Nanobody substitutions against a Bacillota helix-turn-helix protein

The surface covered by this nanobody combined helix side chains, an exposed loop and neighbouring strand residues on a helix-turn-helix type 11 domain-containing protein from Bacillota. All structures and binding effects described here were computed, and none was measured.

Target sequence: MEKAHRVLLLFYRLLKGERIHKANFAFEHHVTERSVERDIQTIRNCLEEQHANMSLLFDRKNESYYLSIPKHGFPYSSQVKILRHLKETEHSQTKT

Starting nanobody: EVQLVESGGGVVQPGGSLRLSCAASGFTFSLFTMYWYRQAAGIERELIASISDEGIARYADSVKGRFTISRDNSENTMYLQMNSLRAEDTGLYYCVKLGYYRVNPGGNSMVWGQGTLVTVSS

Backbone model:
Amino acid sequence: MEKAHRVLLLFYRLLKGERIHKANFAFEHHVTERSVERDIQTIRNCLEEQHANMSLLFDRKNESYYLSIPKHGFPYSSQVKILRHLKETEHSQTKT
Amino acid sequence: EVQLVESGGGVVQPGGSLRLSCAASGFTFSLFTMYWYRQAAGIERELIASISDEGIARYADSVKGRFTISRDNSENTMYLQMNSLRAEDTGLYYCVKLGYYRVNPGGNSMVWGQGTLVTVSS
């Protein structure tokens, strides 16, 4: 039960576009980095088994995990719109 | 641009107290988990506290019960109240935020301040 909730939360944060650092996530949830690695692999296996149009990747330079999603990915577009609105409330239209 | 500026460091005797501040700008502070790290000379940086966007605090065992992290989202500021200071608490203290891949895919995954020095000595 507690692992299942942690895996779901991890996936939710990845879907929001957050980078996941093993050490920080382990710290926040009182688990080992090894446990976080297993959670990452669980998500990756699920995405592969379902032939999902997204990939859980590791950025070696920044030592973080992220989800690579096409622009019309699973409910991500709604969360991106919310995040975009919040950034615009701070008077910032970044990128161009 | 994202900026994190720590302040409040200084020299204090063992058993004393200090309050550190981290002033944040260039991002929506209230949406991010914020972190305190520290680094003693010759030693790797240590994650010592985190505070979620909802205000849930976590601590390393080495500081639990002595340090209190807090945030004021209306002032874009995070704090670290340090009580019962010990010689081993001496070091540079950094505030940190993590990056969002989709907002800044080429940017750093961690943003660090310049640090504020805490010296605990008799």

Numbering runs sequentially along each chain, without an antibody scheme. Initially, the binder's Tyr35, Tyr37, Leu47, Ser50 and Arg58 covered the target helix bearing Asn24, Phe27 and Glu28. CDR3 lay along the target's Gly17 to His21 stretch and reached its Asn62 and Tyr66. This design served as the first lead.

With the starting design as the baseline, N108G/S109A in CDR3 lowered predicted affinity. Binder Asn108 had only grazed target Asn62, whereas Ser109 had lain against target Arg19 and hydrogen-bonded to His21 and Asn62. The mutant had no reliable pose; losing the hydroxyl or making the loop more flexible could have been responsible.

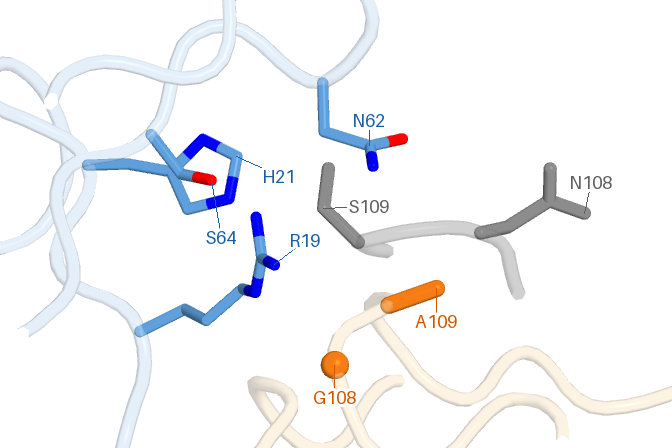
N108G/S109A, with old side chains gray, new ones orange, and target Arg19, His21 and Asn62 blue. The close-ups each come from a single predicted structure, whose polar contacts are dashed; the text follows the consensus of the predictions, so the two can differ.

Grafting Y100F/S109T onto the current lead loosened its modelled grip. In CDR3, Tyr100 had rested on target Gly17 and Glu18. The substitutions removed its hydroxyl and added a methyl branch at position 109, near target Asn62, but no dependable structure emerged to show which mattered.

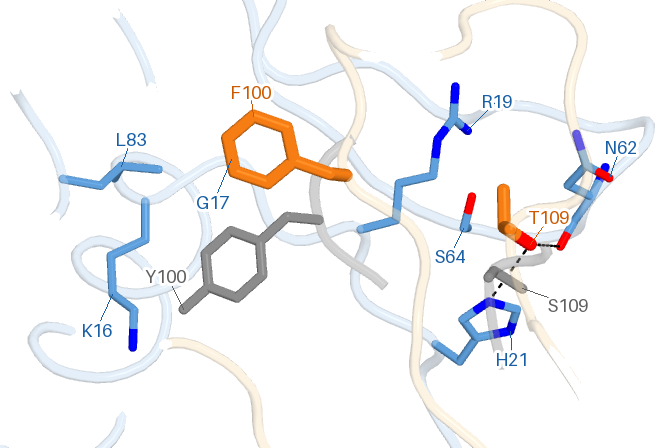
Y100F/S109T beside target Gly17, Arg19, His21 and Asn62.

R102L/V103E in CDR3 was likely a wash, and was not kept. Leucine retained Arg102's contacts with target Gly17 and Tyr76 but gave up Ile69 and a hydrogen bond to the Leu67 backbone, suggesting these were dispensable. Binder position 103 made no lasting contact in either form.

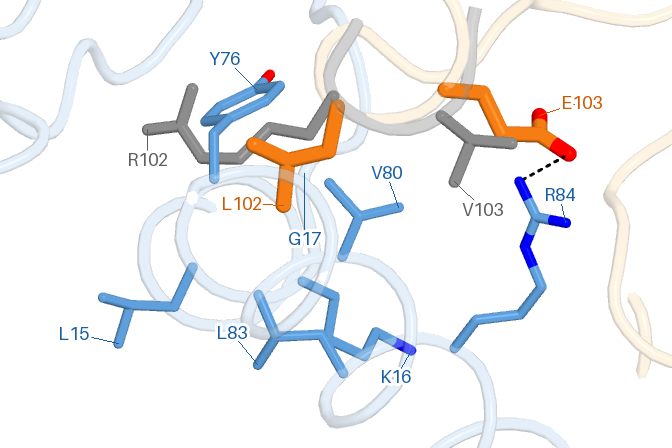
R102L/V103E with target Lys16, Gly17 and Tyr76.

Relative to the current lead, G26K/R58L reduced computed affinity. Gly26 in CDR1 had been outside the interface, while Arg58 in CDR2 had covered target Phe27, Glu28 and His30 and bonded to the Glu28 backbone. Leucine's side chain cannot donate that hydrogen bond, a plausible cause, although the mutant could not be placed with confidence.

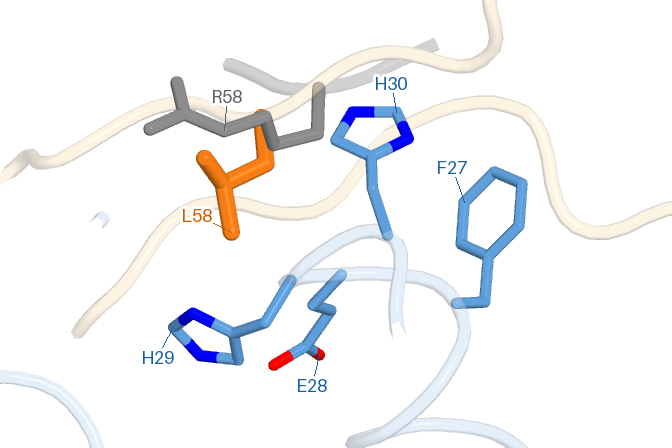
R58L next to target Phe27, Glu28 and His30.

Adding Y101F/M110L to CDR3 weakened the predicted hold. Binder Tyr101 had paired its backbone with target Gly17 and leaned on Arg19 and Tyr66, while binder Met110 had met target His21. Both substitutions were conservative, yet the pose became uncertain, and the old contacts did not explain why.

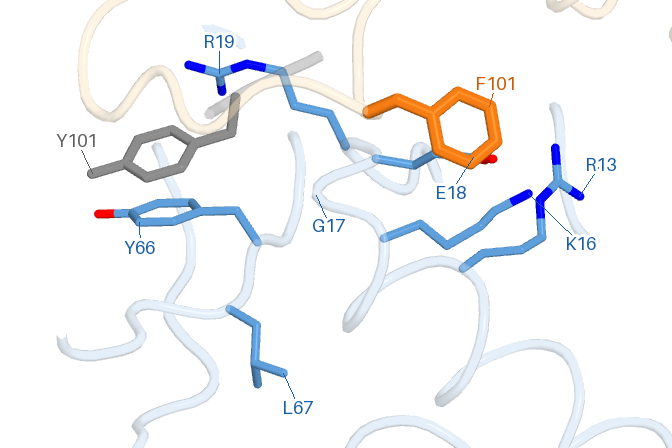
Y101F laid onto the earlier pose, near target Gly17, Arg19 and Tyr66.

Y100N/M110L was likely a large improvement, and became the current lead. Asn100 stayed against target Gly17 and added a hydrogen bond to the Lys16 backbone, so a short amide may suit this exposed turn better than a ring. Leu110 left target His21 and only brushed Asn24.

Elsewhere, binder Tyr35 gained a hydrogen bond to target Arg13, Tyr101 reached target Ser68, and the Gly107 backbone bonded to target Arg19. Target His21 also lost its packing with binder Leu98 and its bond to Ser109. Since M110L had appeared in the preceding setback, Y100N was the likelier contributor, though it was never tested alone.

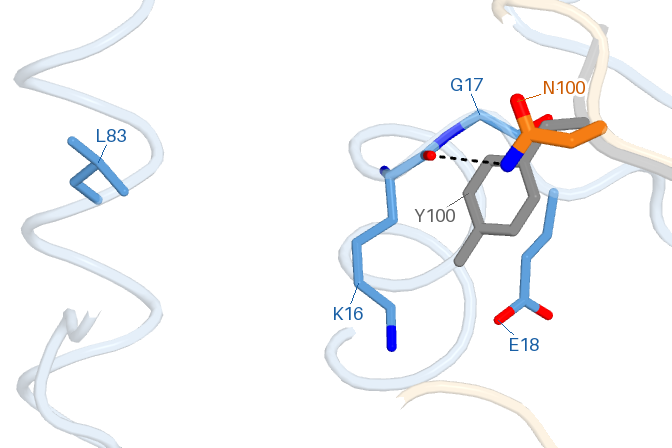
Y100N alongside target Lys16, Gly17 and Glu18.

Against this new baseline, T33S/L110N sharply lowered predicted affinity. Thr33 in CDR1 had pressed on target Glu28, and Leu110 had lightly touched target Asn24. No convincing complex was obtained. Both substitutions removed nonpolar surface, which may have supported the interface or the binder's own loops.

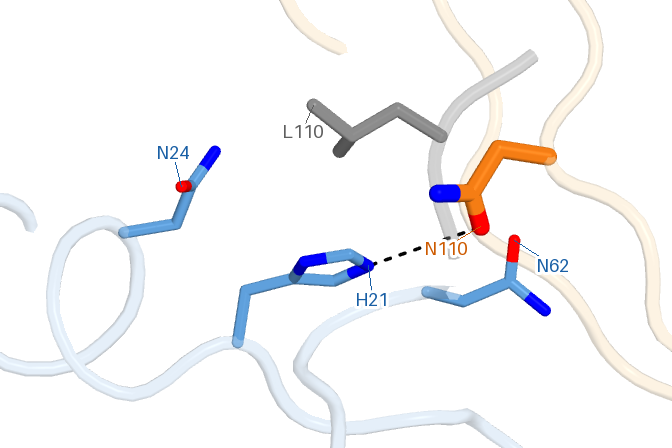
L110N among target His21, Asn24 and Asn62.

Grafting Y101W/S109G onto the current lead greatly loosened its modelled grip and left the pose unresolved. Tyr101 had fitted against target Tyr66 and Ser68, where an indole might be too bulky. Glycine at binder position 109 removed the hydroxyl that had bonded to the target's Asn62 backbone, and probably made CDR3 more mobile.

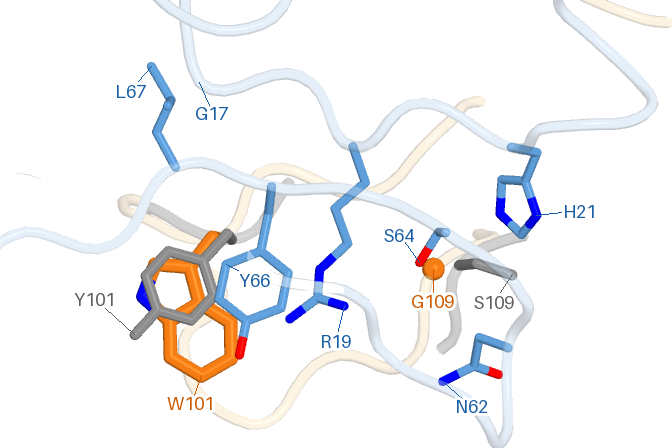
Y101W/S109G with target Gly17, Arg19, Asn62 and Tyr66.

D53S/G99P was likely a major setback. Asp53 in CDR2 had scarcely reached target Lys16, but Gly99 in CDR3 had formed a main-chain hydrogen bond with target Arg19. Proline lacks an amide hydrogen and restricts the backbone, so it may have broken that pairing; there was no trustworthy pose to check.

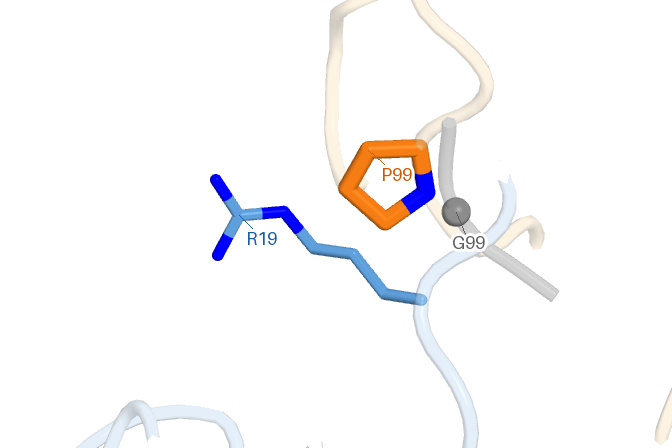
G99P opposite target Arg19.

Compared with the current lead, Y101I/G107W cut computed affinity steeply, with no settled binding mode. Isoleucine removed the ring lying on target Tyr66 and Ser68, and tryptophan added bulk where the CDR3 backbone had bonded to target Arg19. Either could have displaced the loop.

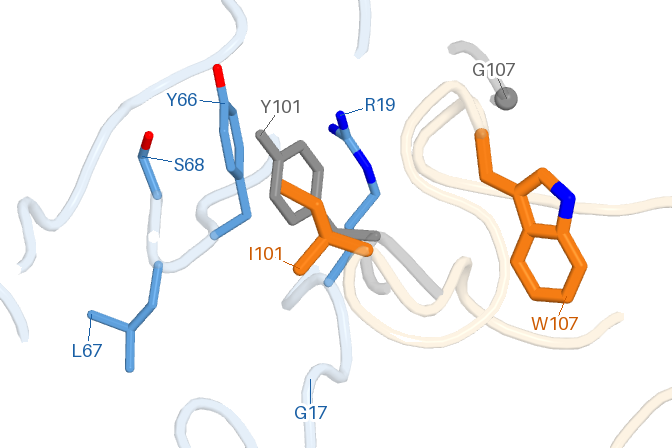
Y101I/G107W near target Arg19, Tyr66 and Ser68.

Introducing D53E/Y101M weakened the expected grip. Glu53 lost the aspartate's faint contact with target Lys16. Met101 preserved the backbone bond to target Gly17 and lay against Gly17, Arg19 and Tyr66, but no longer Ser68. A flexible chain may have filled this site less well than tyrosine's flat ring.

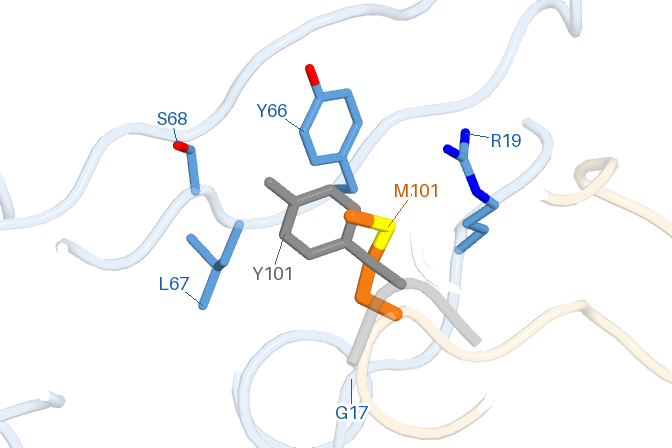
Y101M beside target Gly17, Arg19, Tyr66 and Ser68.

L98P/S109A in CDR3 was likely an improvement, and was carried forward. Leu98 had skimmed several target residues, whereas Pro98 settled on target Glu18 and may have stiffened the loop's base. Ala109 still touched target Asn62 without the serine's hydrogen bond, and binder Tyr35 lost its bond to target Arg13. S109A had fared worse alongside N108G, so that result probably reflected its partner or the earlier background.

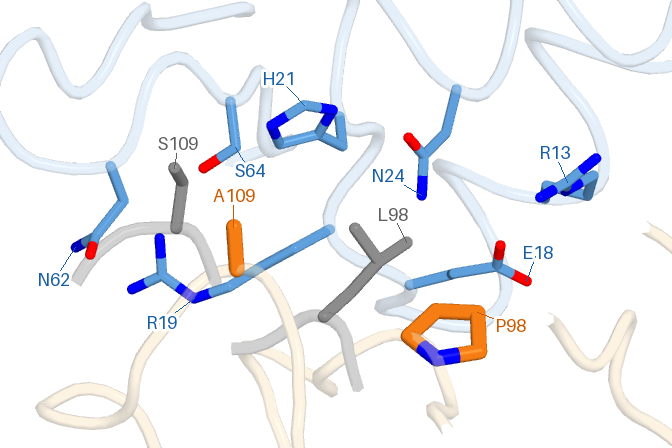
L98P/S109A with target Glu18, Arg19, His21 and Asn62.

With the updated lead as the baseline, Y59D/G107P left predicted affinity about level, and was not adopted. Position 59 in CDR2 grazed target Phe27 before and after. The binder's backbone bonds from positions 105 and 107 to target Arg19 disappeared, and Tyr101 shifted from target Arg19 and Tyr66 toward Gly17. New contacts of binder Ala60 with target Phe27 and binder Asn100 with target Glu18 may have compensated.

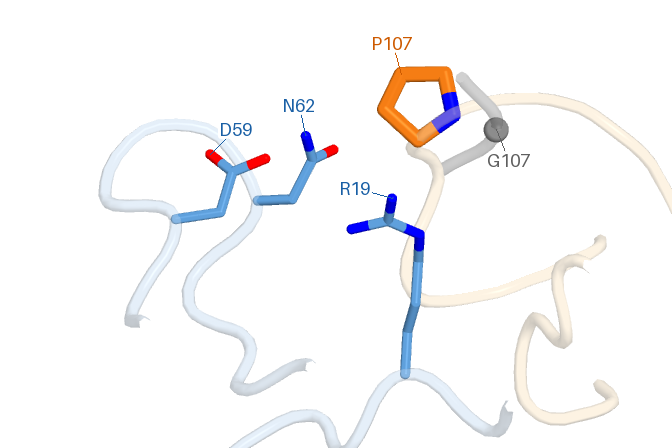
G107P near the target's Arg19, Asp59 and Asn62.

Placing Y35N/R58K on the current lead severely weakened its modelled hold and gave no reliable pose. Tyr35 in CDR1 had spanned target Asn24 and Glu28, hydrogen-bonding to the latter, while Arg58 had covered target Phe27 and Glu28 and bonded to His30. Asparagine probably lacked the reach, and lysine the broad guanidinium group, to reproduce that arrangement.

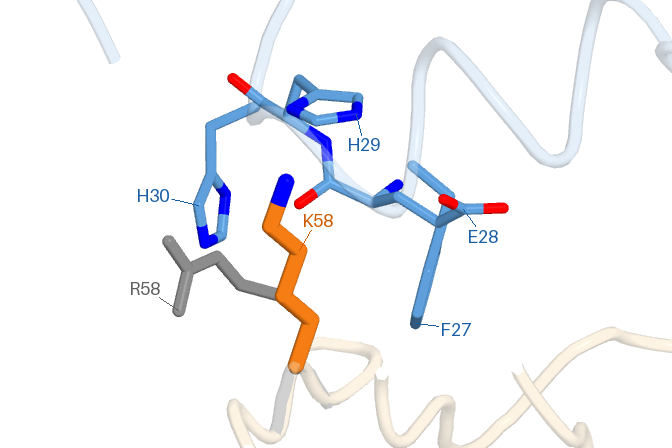
R58K laid onto the earlier pose, by target Phe27, Glu28 and His30.

G99Y/G107V was likely a large setback. Both CDR3 glycines had bonded to target Arg19 through their backbones, and the mutant could not be confidently positioned. Larger residues may have crowded that close approach. Because position 107 had accepted proline, suspicion fell somewhat more on G99Y.

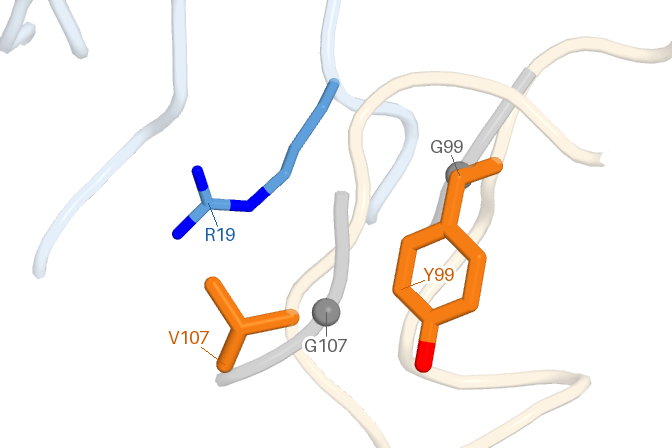
G99Y/G107V around target Arg19.

Set against the current lead, L31H/Y59L greatly lowered expected affinity. In CDR1, His31 lost the leucine's marginal contact with target Lys16, while Leu59 still brushed target Phe27. Binder Asn100 let go of target Lys16 and Gly17, an indirect loss that may have outweighed new contacts from binder Ala60 to target Phe27 and binder Asn108 to target Arg19.

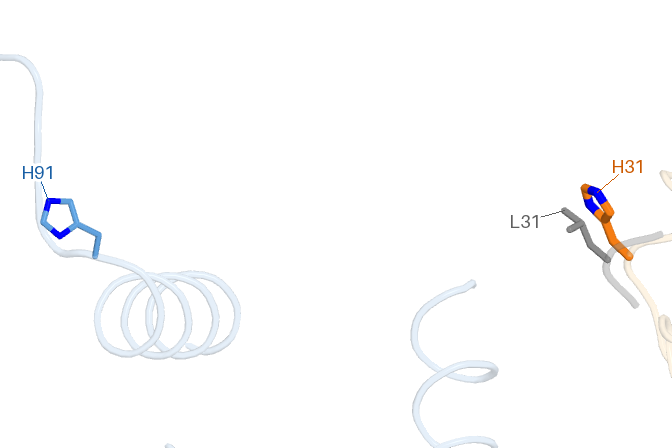
L31H shown with target His91.

Grafting on L31S/N100R loosened the predicted grip considerably. Ser31 gained a backbone hydrogen bond to target Lys16, and Arg100 kept the bond to that residue's backbone but stopped resting on Gly17. These modest changes did not explain so large a drop, though a positive charge beside target Lys16 may have been unfavorable.

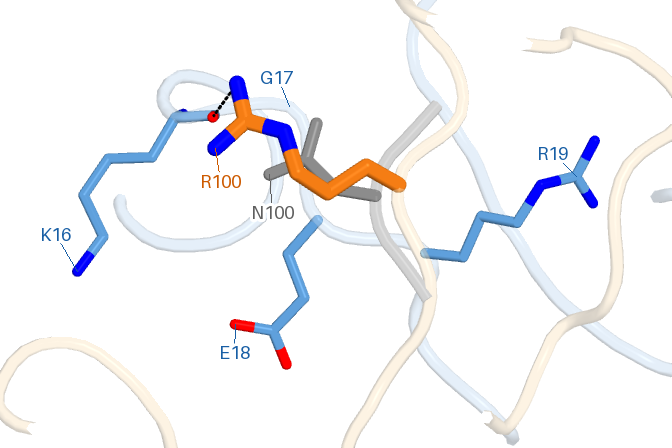
N100R alongside target Lys16, Gly17, Glu18 and Arg19.

F32Y/G106N was likely an improvement, and became the current lead. In CDR1, Tyr32 lay against target Glu18, which phenylalanine had hardly reached; a hydroxyl-bearing ring may better suit that acidic neighbour. Position 106 in CDR3 stayed clear of the target, though an effect on loop shape remained possible. Binder Arg58 lost its contacts with target His30.

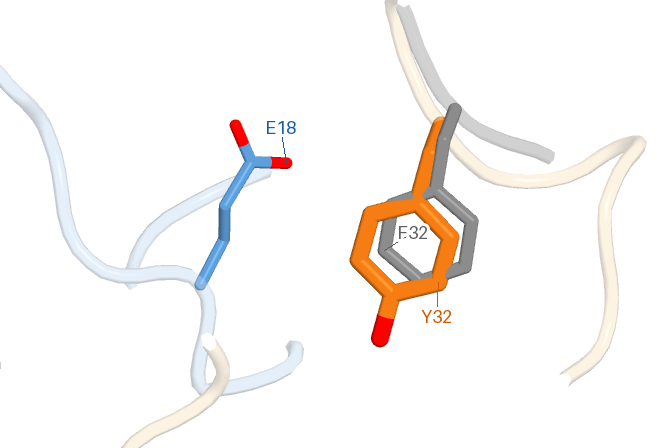
F32Y next to target Glu18.

With that lead as the baseline, Y35G/A109F lowered computed affinity by a wide margin and yielded no dependable complex. Glycine removed the ring and hydroxyl that had engaged target Asn24 and Glu28, while phenylalanine may have been too large for alanine's place against target Asn62. Their effects could not be separated.

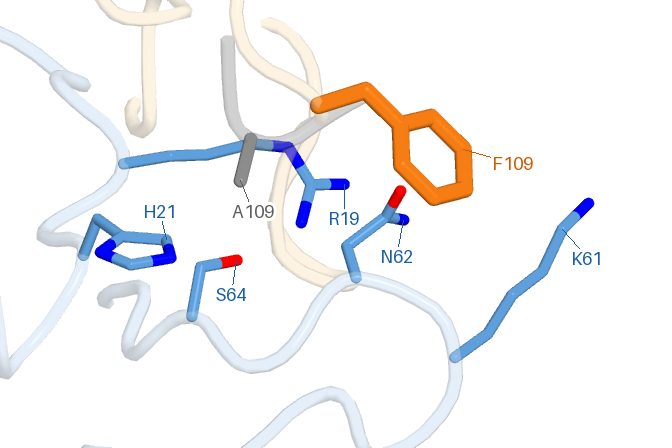
A109F laid onto the earlier pose, among target Arg19, His21 and Asn62.

The best design overall carried F32Y/L98P/Y100N/G106N/S109A/M110L. It was predicted to bind far better than the start, with moderate confidence in the modelled interface.

Final nanobody: EVQLVESGGGVVQPGGSLRLSCAASGFTFSLYTMYWYRQAAGIERELIASISDEGIARYADSVKGRFTISRDNSENTMYLQMNSLRAEDTGLYYCVKPGNYRVNPNGNALVWGQGTLVTVSS

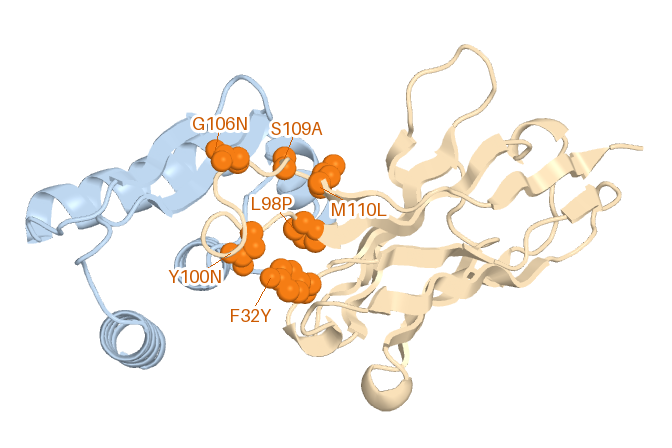
The whole final complex, with the target pale blue, the binder pale orange and side chains that differ from the start as orange spheres.

The predictions favored a CDR3 that followed the target's Lys16 to Arg19 segment closely, largely through backbone hydrogen bonds. On the binder, that meant glycine at 99, a short polar asparagine at 100 and tyrosine at 101, the last resting on target Arg19, Tyr66 and Ser68. Every mutant replacing Tyr101 fared worse, although each carried another substitution. Binder Pro98 and Tyr32 were favored against target Glu18, as were a small alanine at 109 against target Asn62 and a nonpolar leucine at 110 by target His21.

On the target helix bearing Asn24, Phe27 and Glu28, the predictions favored keeping the binder's Tyr35 and Arg58, which combined broad packing with hydrogen bonding, supported by Thr33 and the unvaried Tyr37, Leu47 and Ser50. They argued against shrinking Tyr35, replacing Gly99 or Leu31, or putting arginine at 100, a bulky ring at 107 or 109, or asparagine at 110, while positions 102 and 103 appeared more forgiving. Because substitutions always came in pairs, each of these single-position preferences remained an inference.